Sequence edits to a minibinder against a Cereibacter sphaeroides class I holin

Target sequence: MTNRKQSNWSSSKRKVTAAYRKNRDIVRNRDQGICVRCFMLTGRIVLASDCDHLQNVNSGGTDDLSNLWMLCKDCHRSKTQRESNGLIGFDPIIDYDTGWPIPEMDWKQVISERNREYFKPKSFSL

Starting binder, 80 residues: MSEEELKARFLKFKILVAFLRILKELGIKIEDVKGDPYEMYMQTEDGDPIPFRVTFTDDKNGDFKFKVSPDPEEAKELLQ

The predicted pose of the binder on its target:
């Protein structure tokens, strides 16, 4: 008997909760709809399409603000494709001035700094 | 990336977010400010506000870059 155990694994999708939606809305406001990775690596303003889990939920990632950031379509797709293949990281971004790949940052530390600045801002004015 | 470059990029991001929020409050679209310099001020605890300029420019890939002048890496009083 080869099928007495049923595989009950499900897709990586999870329930969207009110707590997650609150944190997603905070992150959208924190990052102002800008791809965090693109801006930190290149200084370019690229429109974000997704609130991404830095560590995905299937790998133990949480819905905490420390694990959420805004990514553009290309960054999110690159990350998701690698994760579906058991890999980590992103397709590299090439520095147009040098032609070399730009190294990734410690994205946990970047997100932590975004949160720190968001909740304790120094004032700017026009 | 050096520590100074990283601090400057974080500061530029904080400035960008503040600028975008102010534009929203004023009902000004980001596409309408492209190419124009805007004077902004950073509040200090006990001193006069520190002026600086922000500009959006075109990138050769059709994206925008956000420039802070003087560059925080060169004018380190903004990194305080």
């Amino acid at each position: 008997m080869t099928n007495r155990k049923q595989s009950n694994w499900s897709s990586s999708k999870r329930k969207v909760t009110a707590a997650y939606r609150k944190n997603r809305d905070i992150v959208r406001n924190r990052d102002q709809g800008i791809c965090v990775r693109c801006f930190m690596l290149t200084g370019r303003i690229v429109l974000a399409s997704d609130c991404d889990h830095l560590q995905n939920v299937n790998s133990g990632g949480t819905d905490d603000l420390s694990n959420l950031w805004m990514l553009c379509k290309d960054c999110h797709r690159s990350k998701t494709q690698r994760e579906s293949n058991g890999l980590i990281g992103f397709d590299p971004i090439i520095d147009y001035d040098t032609g070399w790949p730009i190294p990734e940052m410690d994205w946990k530390q970047v997100i932590s700094e975004r949160n720190r600045e968001y909740f304790k801002p120094k004032s700017f004015s026009l | 990336m050096s520590e100074e470059e990283l601090k400057a990029r974080f500061l530029k991001f904080k400035i960008l977010v503040a600028f975008l929020r102010i534009l929203k409050e004023l009902g000004i679209k980001i596409e309408d400010v492209k190419g124009d310099p805007y004077e902004m001020y950073m509040q200090t605890e006990d001193g006069d506000p520190i002026p600086f300029r922000v500009t959006f420019t075109d990138d050769k890939n059709g994206d925008f870059k956000f420039k802070v002048s003087p560059d925080p890496e060169e004018a380190k009083e903004l990194l305080q």

The binder's first helix lies across a largely nonpolar patch formed by target Ile34, Val36, Phe39, Met40 and Ile45. The target's tail, Ser123 to Leu126, runs between that helix and the binder's first strand, while the third strand meets the target loop around Arg44. All structures and binding changes are computed, not measured. Each candidate is compared with the reference, the best design so far.

1. Scoring of binder Gln43 to Leu with Lys65 to Met places predicted binding below the reference. Leu43 keeps the backbone hydrogen bond to target Ser123 but loses the glutamine's packing there. Met65, on the third strand, reaches target Gly43 and Arg44, where lysine had no steady contact. Either edit could be responsible, and neither is kept.

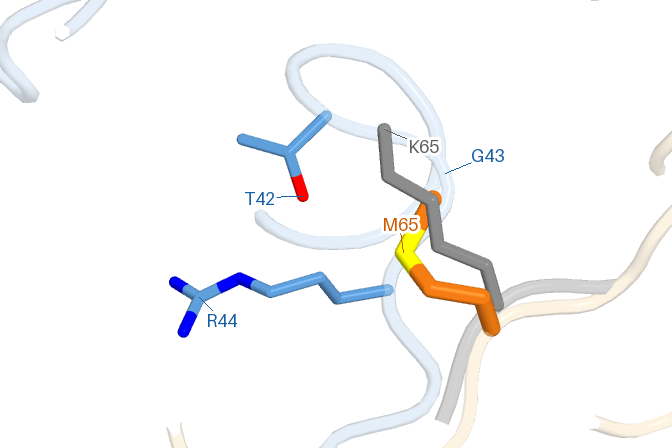
Lys65 to Met near target Gly43 and Arg44, with the old side chain gray, the new one orange and target residues blue. Each close-up shows one of several predicted models, with close polar atoms joined by dashes; a bond that most other predictions lack is treated as absent in the text.

2. The candidate with binder Ile15 to Gly and Met40 to Ser is predicted to be a far weaker binder. In the reference, Ile15 on the helix rests against target Phe124, and Met40 on the first strand against target Leu126. The candidate has no reliable placement on the target. Both edits remove nonpolar bulk around the target's tail, and glycine may also loosen the helix.

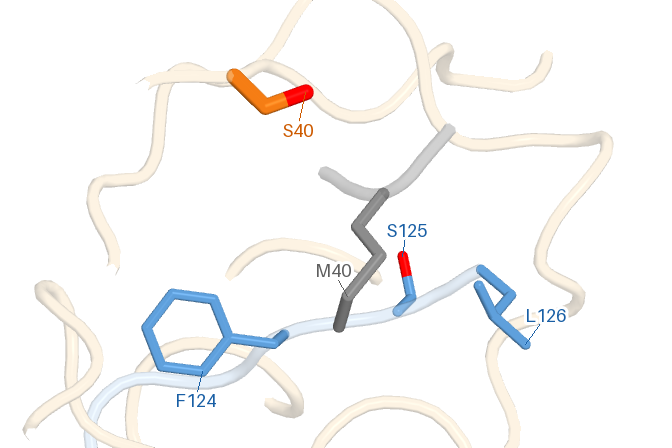
Met40 to Ser, overlaid on the reference pose, with target Phe124, Ser125 and Leu126.

3. When binder Ile22 to Leu and Phe52 to Met are modeled, the complex is about as stable as before. Leu22 adds target Phe124 to its contacts with Ser125 and Leu126, and Met52 still touches Phe124. Nearby contacts shuffle in both directions. The tail appears to tolerate this exchange of nonpolar side chains, and the reference stands.

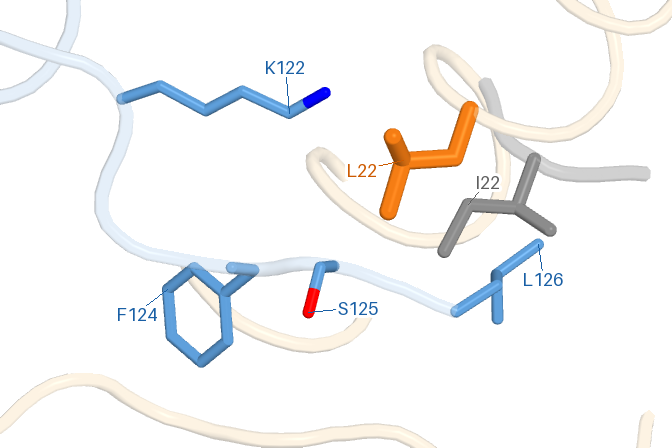
Ile22 to Leu beside target Phe124, Ser125 and Leu126.

4. It would seem that binder Leu20 to Val leaves predicted affinity lower. Leucine reaches from the helix to target Gln32 and Ile34, whereas the shorter valine meets only Gln32. Binder Met40 also loses target Leu126. Reduced reach and valine's poorer fit to a helix are plausible causes, and leucine stays.

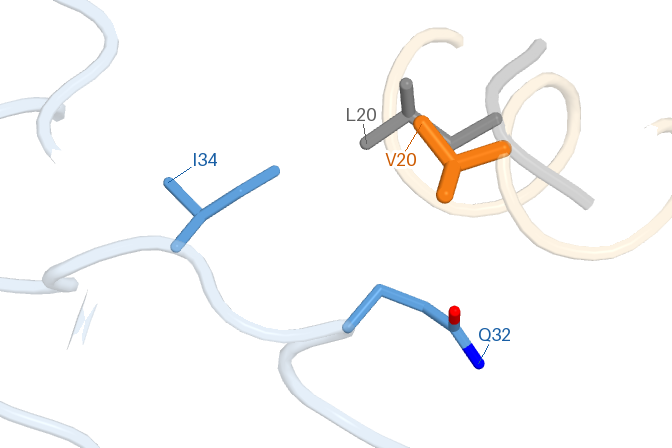
Leu20 to Val with target Gln32 and Ile34.

5. With binder Leu6 to Phe and Asp63 to Glu, the design is predicted to bind more tightly. Leu6 touches only target Met105, but the larger ring also covers target Met40 and Val110, while binder Phe10 shifts from Val110 to Arg114. Position 63, on the third strand, only grazes the target before and after. Fuller nonpolar coverage is the likelier explanation, although the edits are not tested separately. Both carry forward in the new reference.

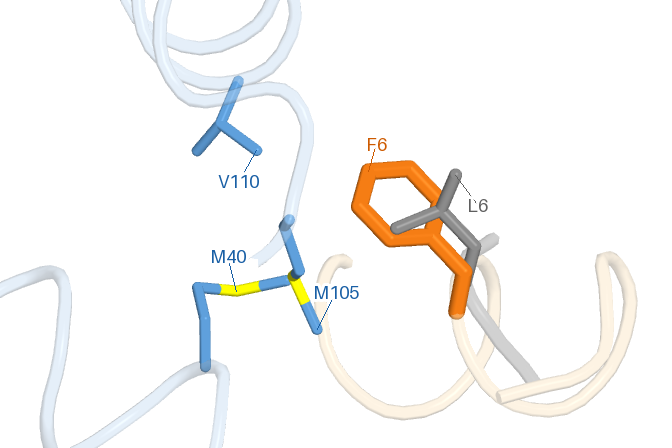
Leu6 to Phe with target Met40, Met105 and Val110.

6. Scoring of binder Tyr41 to Leu puts predicted binding roughly level with the reference. This first-strand residue hydrogen bonds to target Ser125 backbone to backbone, which leucine can also do. The tyrosine is retained.

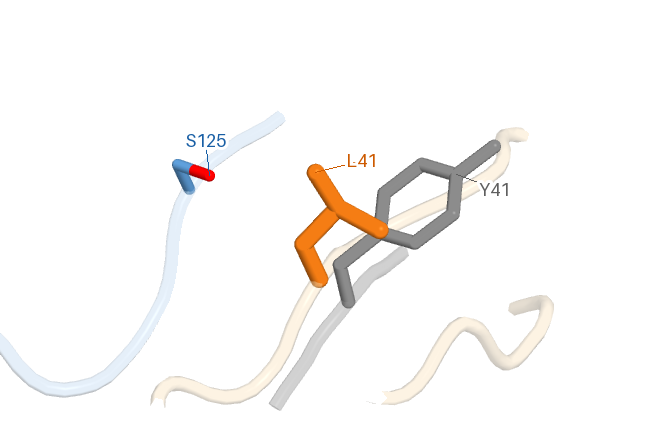
Tyr41 to Leu beside target Ser125.

7. The candidate with binder Met1 to Ile and Met40 to Asn is a much weaker binder in the prediction. The reference has Met1 against target Met105 and its own Met40 against target Leu126, but the candidate cannot be positioned with confidence. As in candidate 2, a polar residue replaces binder Met40. This suggests a need for nonpolar character there, though each case includes a second edit.

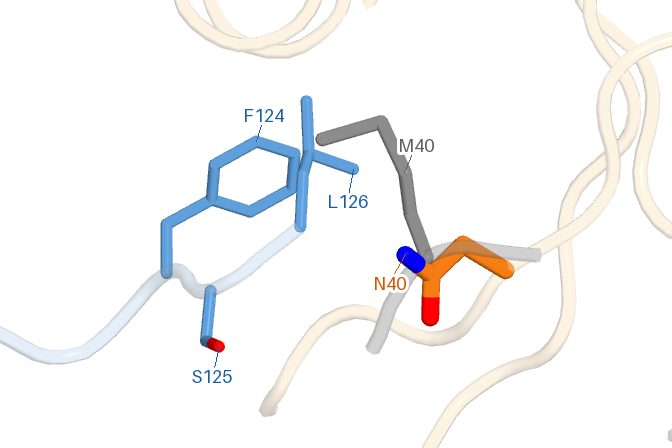
Met40 to Asn with target Phe124, Ser125 and Leu126.

8. When binder Arg9 to Ser and Glu39 to Tyr are modeled, the complex is strongly destabilized. From the helix, Arg9 hydrogen bonds to the backbone of target Phe39 and Met40 and lies against both, as well as Gly43. Serine retains only the Met40 interactions. Position 39 remains marginal to the target's tail, so the loss of arginine's reach is the more probable cause. Both edits are dropped.

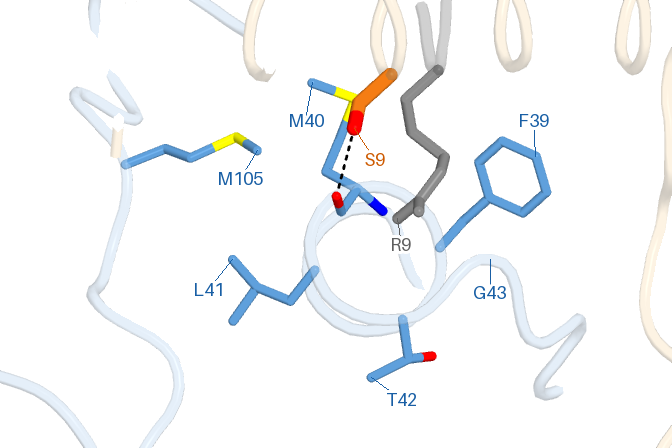
Arg9 to Ser with target Phe39, Met40 and Gly43.

9. Binder Glu63 to Gln appears to leave predicted affinity about where it was. Both side chains only brush target Arg44, so the negative charge seems to contribute little in this reference. Glu63 remains.

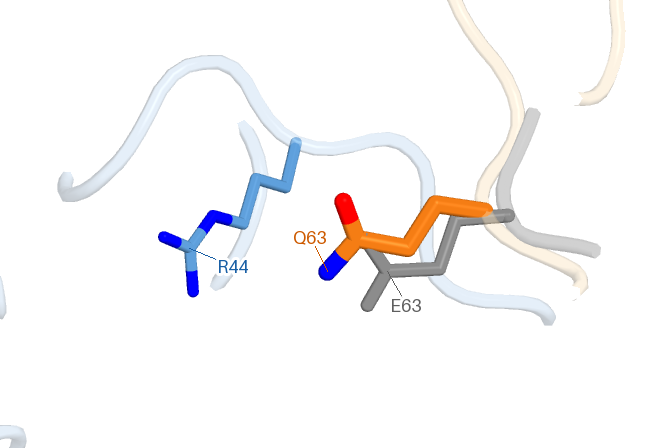
Glu63 to Gln near target Arg44.

10. With binder Met1 to Leu and Arg9 to Lys, the design is expected to bind more loosely. Leu1 preserves the contact with target Met105. Lys9, like serine, holds target Met40 but gives up Phe39 and Gly43. Positive charge alone thus seems insufficient, perhaps because arginine's broad guanidinium group can bridge neighboring backbone carbonyls. The edit at position 1 may also contribute, and neither is kept.

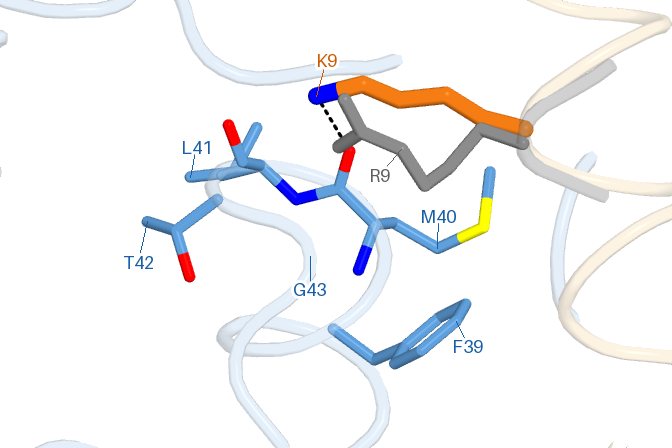
Arg9 to Lys with target Phe39, Met40 and Gly43.

11. Scoring of binder Lys14 to Tyr places predicted binding below the reference. On the helix, lysine contacts target Glu117 and Phe124 and forms a salt bridge with Glu117. Tyrosine gives up that bridge but adds packing on target Pro121 and Lys122, with a hydrogen bond to the Lys122 backbone. The contacts do not clearly explain the decline, though the ring may be too bulky here.

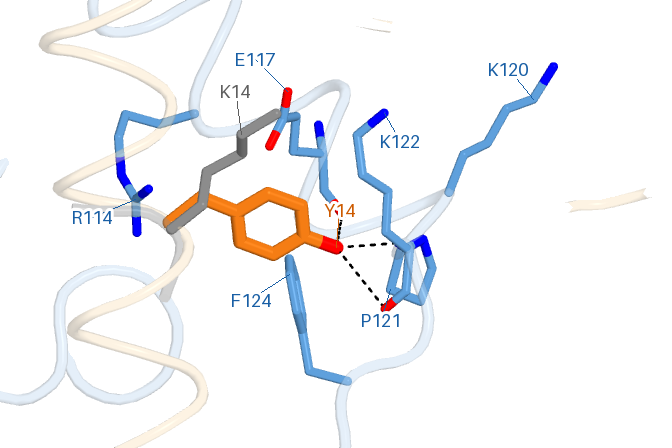
Lys14 to Tyr among target Glu117, Pro121, Lys122 and Phe124.

12. The candidate with binder Phe10 to Tyr and Phe13 to Tyr is predicted to bind far more weakly, and its pose shifts. Tyr10 gains hydrogen bonds to the backbone of target Glu113 and Arg114, but Tyr13 loses target Ile34 and Val36. Binder Arg9 also leaves target Phe39. Hydroxyl groups are costly to bury, and one or both probably disturb the helix's fit to this nonpolar patch. The phenylalanines stay.

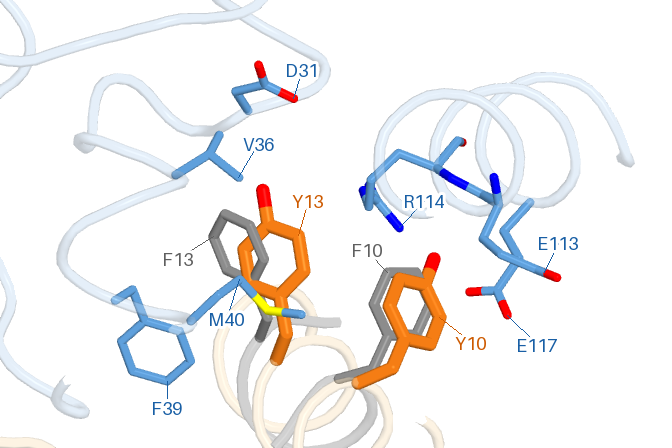
Phe10 to Tyr and Phe13 to Tyr with target Val36, Phe39, Met40, Glu113 and Arg114.

13. When binder Arg21 to Met is modeled, the complex is essentially unaffected. This helix position trades target Tyr118 for Gln32, and binder Leu20 loses target Ile34. The arginine's charge appears dispensable, but with no gain the reference stands.

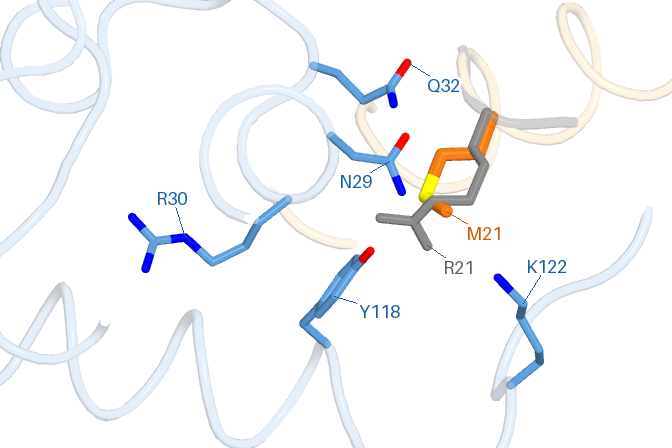
Arg21 to Met with target Gln32 and Tyr118.

14. Binder Lys12 to Tyr seems to leave computed affinity about the same. Lysine's hydrocarbon stem and the tyrosine ring each rest against target Phe39. The ring finds no further partner, and the edit is not adopted.

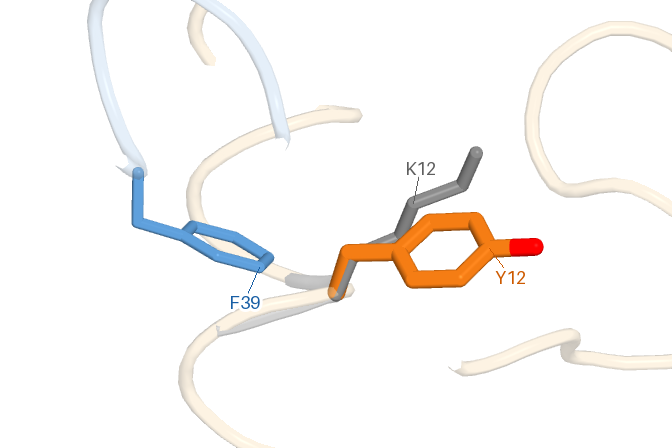
Lys12 to Tyr beside target Phe39.

15. With binder Glu39 to Val, the design is predicted to bind more tightly. Both residues make only glancing contact with the target's tail. Neighboring binder Met40 moves from target Leu126 to Phe124, and binder Phe52 loses Phe124. Direct contacts do not account for the gain. Valine favors strands and may steady this one, or it may help by removing a negative charge near the target's C-terminus. This candidate becomes the reference.

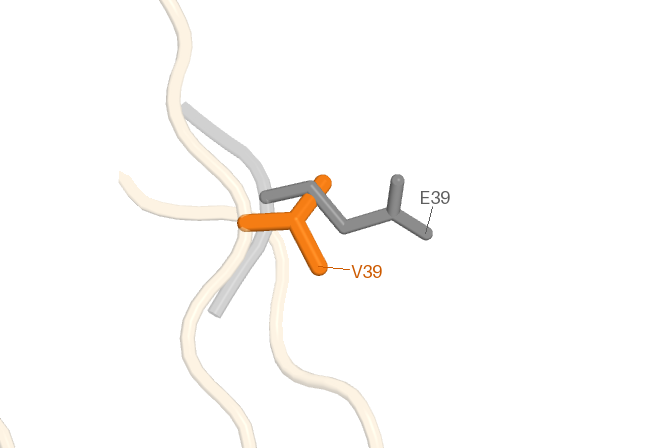
Glu39 to Val, with no target residue close enough to be drawn.

16. Scoring of binder Lys14 to Thr leaves predicted binding about level with the reference. Threonine still contacts target Glu117 and Phe124. It loses the Glu117 salt bridge but also removes a positive charge near target Lys120, and these effects may cancel. The missing bridge is therefore unlikely to explain candidate 11 by itself. Lys14 is retained.

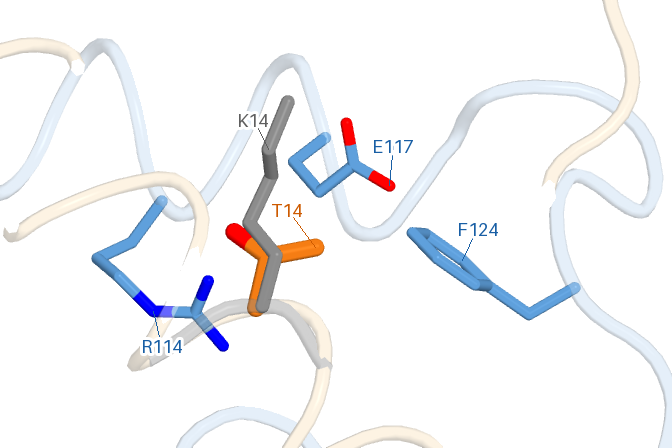
Lys14 to Thr with target Arg114, Glu117 and Phe124.

17. The candidate with binder Tyr41 to Leu, now made alongside Val39, is predicted to be a weaker binder. The backbone hydrogen bond to target Ser125 persists, while a salt bridge between binder Glu63 and target Arg44 disappears. That distant change is an uncertain explanation, given candidate 9. Since the same edit is neutral in candidate 6, its effect may depend on the surrounding sequence. Tyr41 stays.

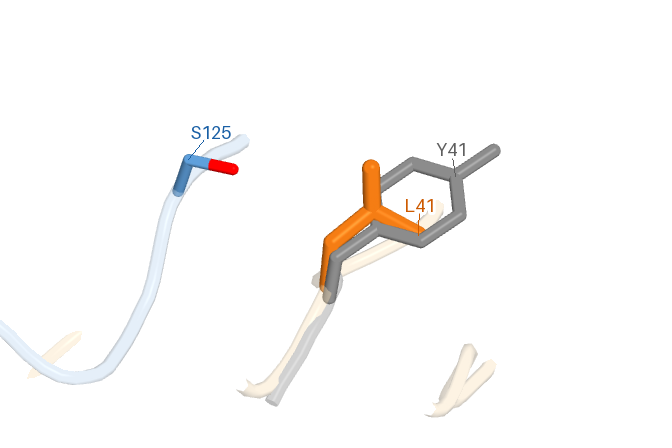
Tyr41 to Leu next to target Ser125.

The best design overall is candidate 15, which carries Leu6 to Phe, Glu39 to Val and Asp63 to Glu. It is predicted to bind more tightly than the starting design, with a confidently modeled interface.

Final sequence: MSEEEFKARFLKFKILVAFLRILKELGIKIEDVKGDPYVMYMQTEDGDPIPFRVTFTDDKNGEFKFKVSPDPEEAKELLQ

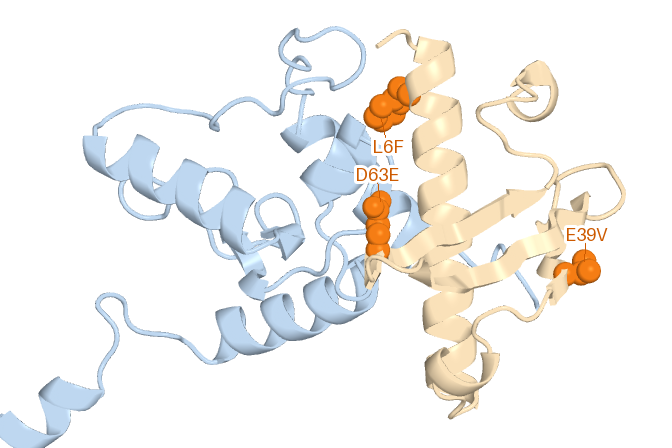
The final complex, with the target pale blue, the binder pale orange and side chains that differ from the start as orange spheres.

The predictions favor a binder helix that presents large nonpolar side chains to the target. Binder Phe6, Phe10 and Phe13 together cover target Ile34, Val36, Phe39, Met40, Met105 and Val110, and leucine is preferred to valine at position 20. Arginine at position 9 appears best suited to the backbone of target Phe39 and Met40.

Around target Phe124 and Leu126, the predictions favor nonpolar residues such as binder Ile15 and Met40, with backbone pairing from Tyr41 and Gln43 and valine at position 39. Binder positions 12, 21, 22, 52 and 63 tolerate the substitutions tried, and position 14 accepts lysine or threonine.

The predictions argue against tyrosine at 14, tyrosines at 10 and 13 together, and leucine at 41 alongside Val39. Replacing Arg9, or placing glycine at 15 or a polar residue at 40, also looks unfavorable, although that evidence comes only from paired edits.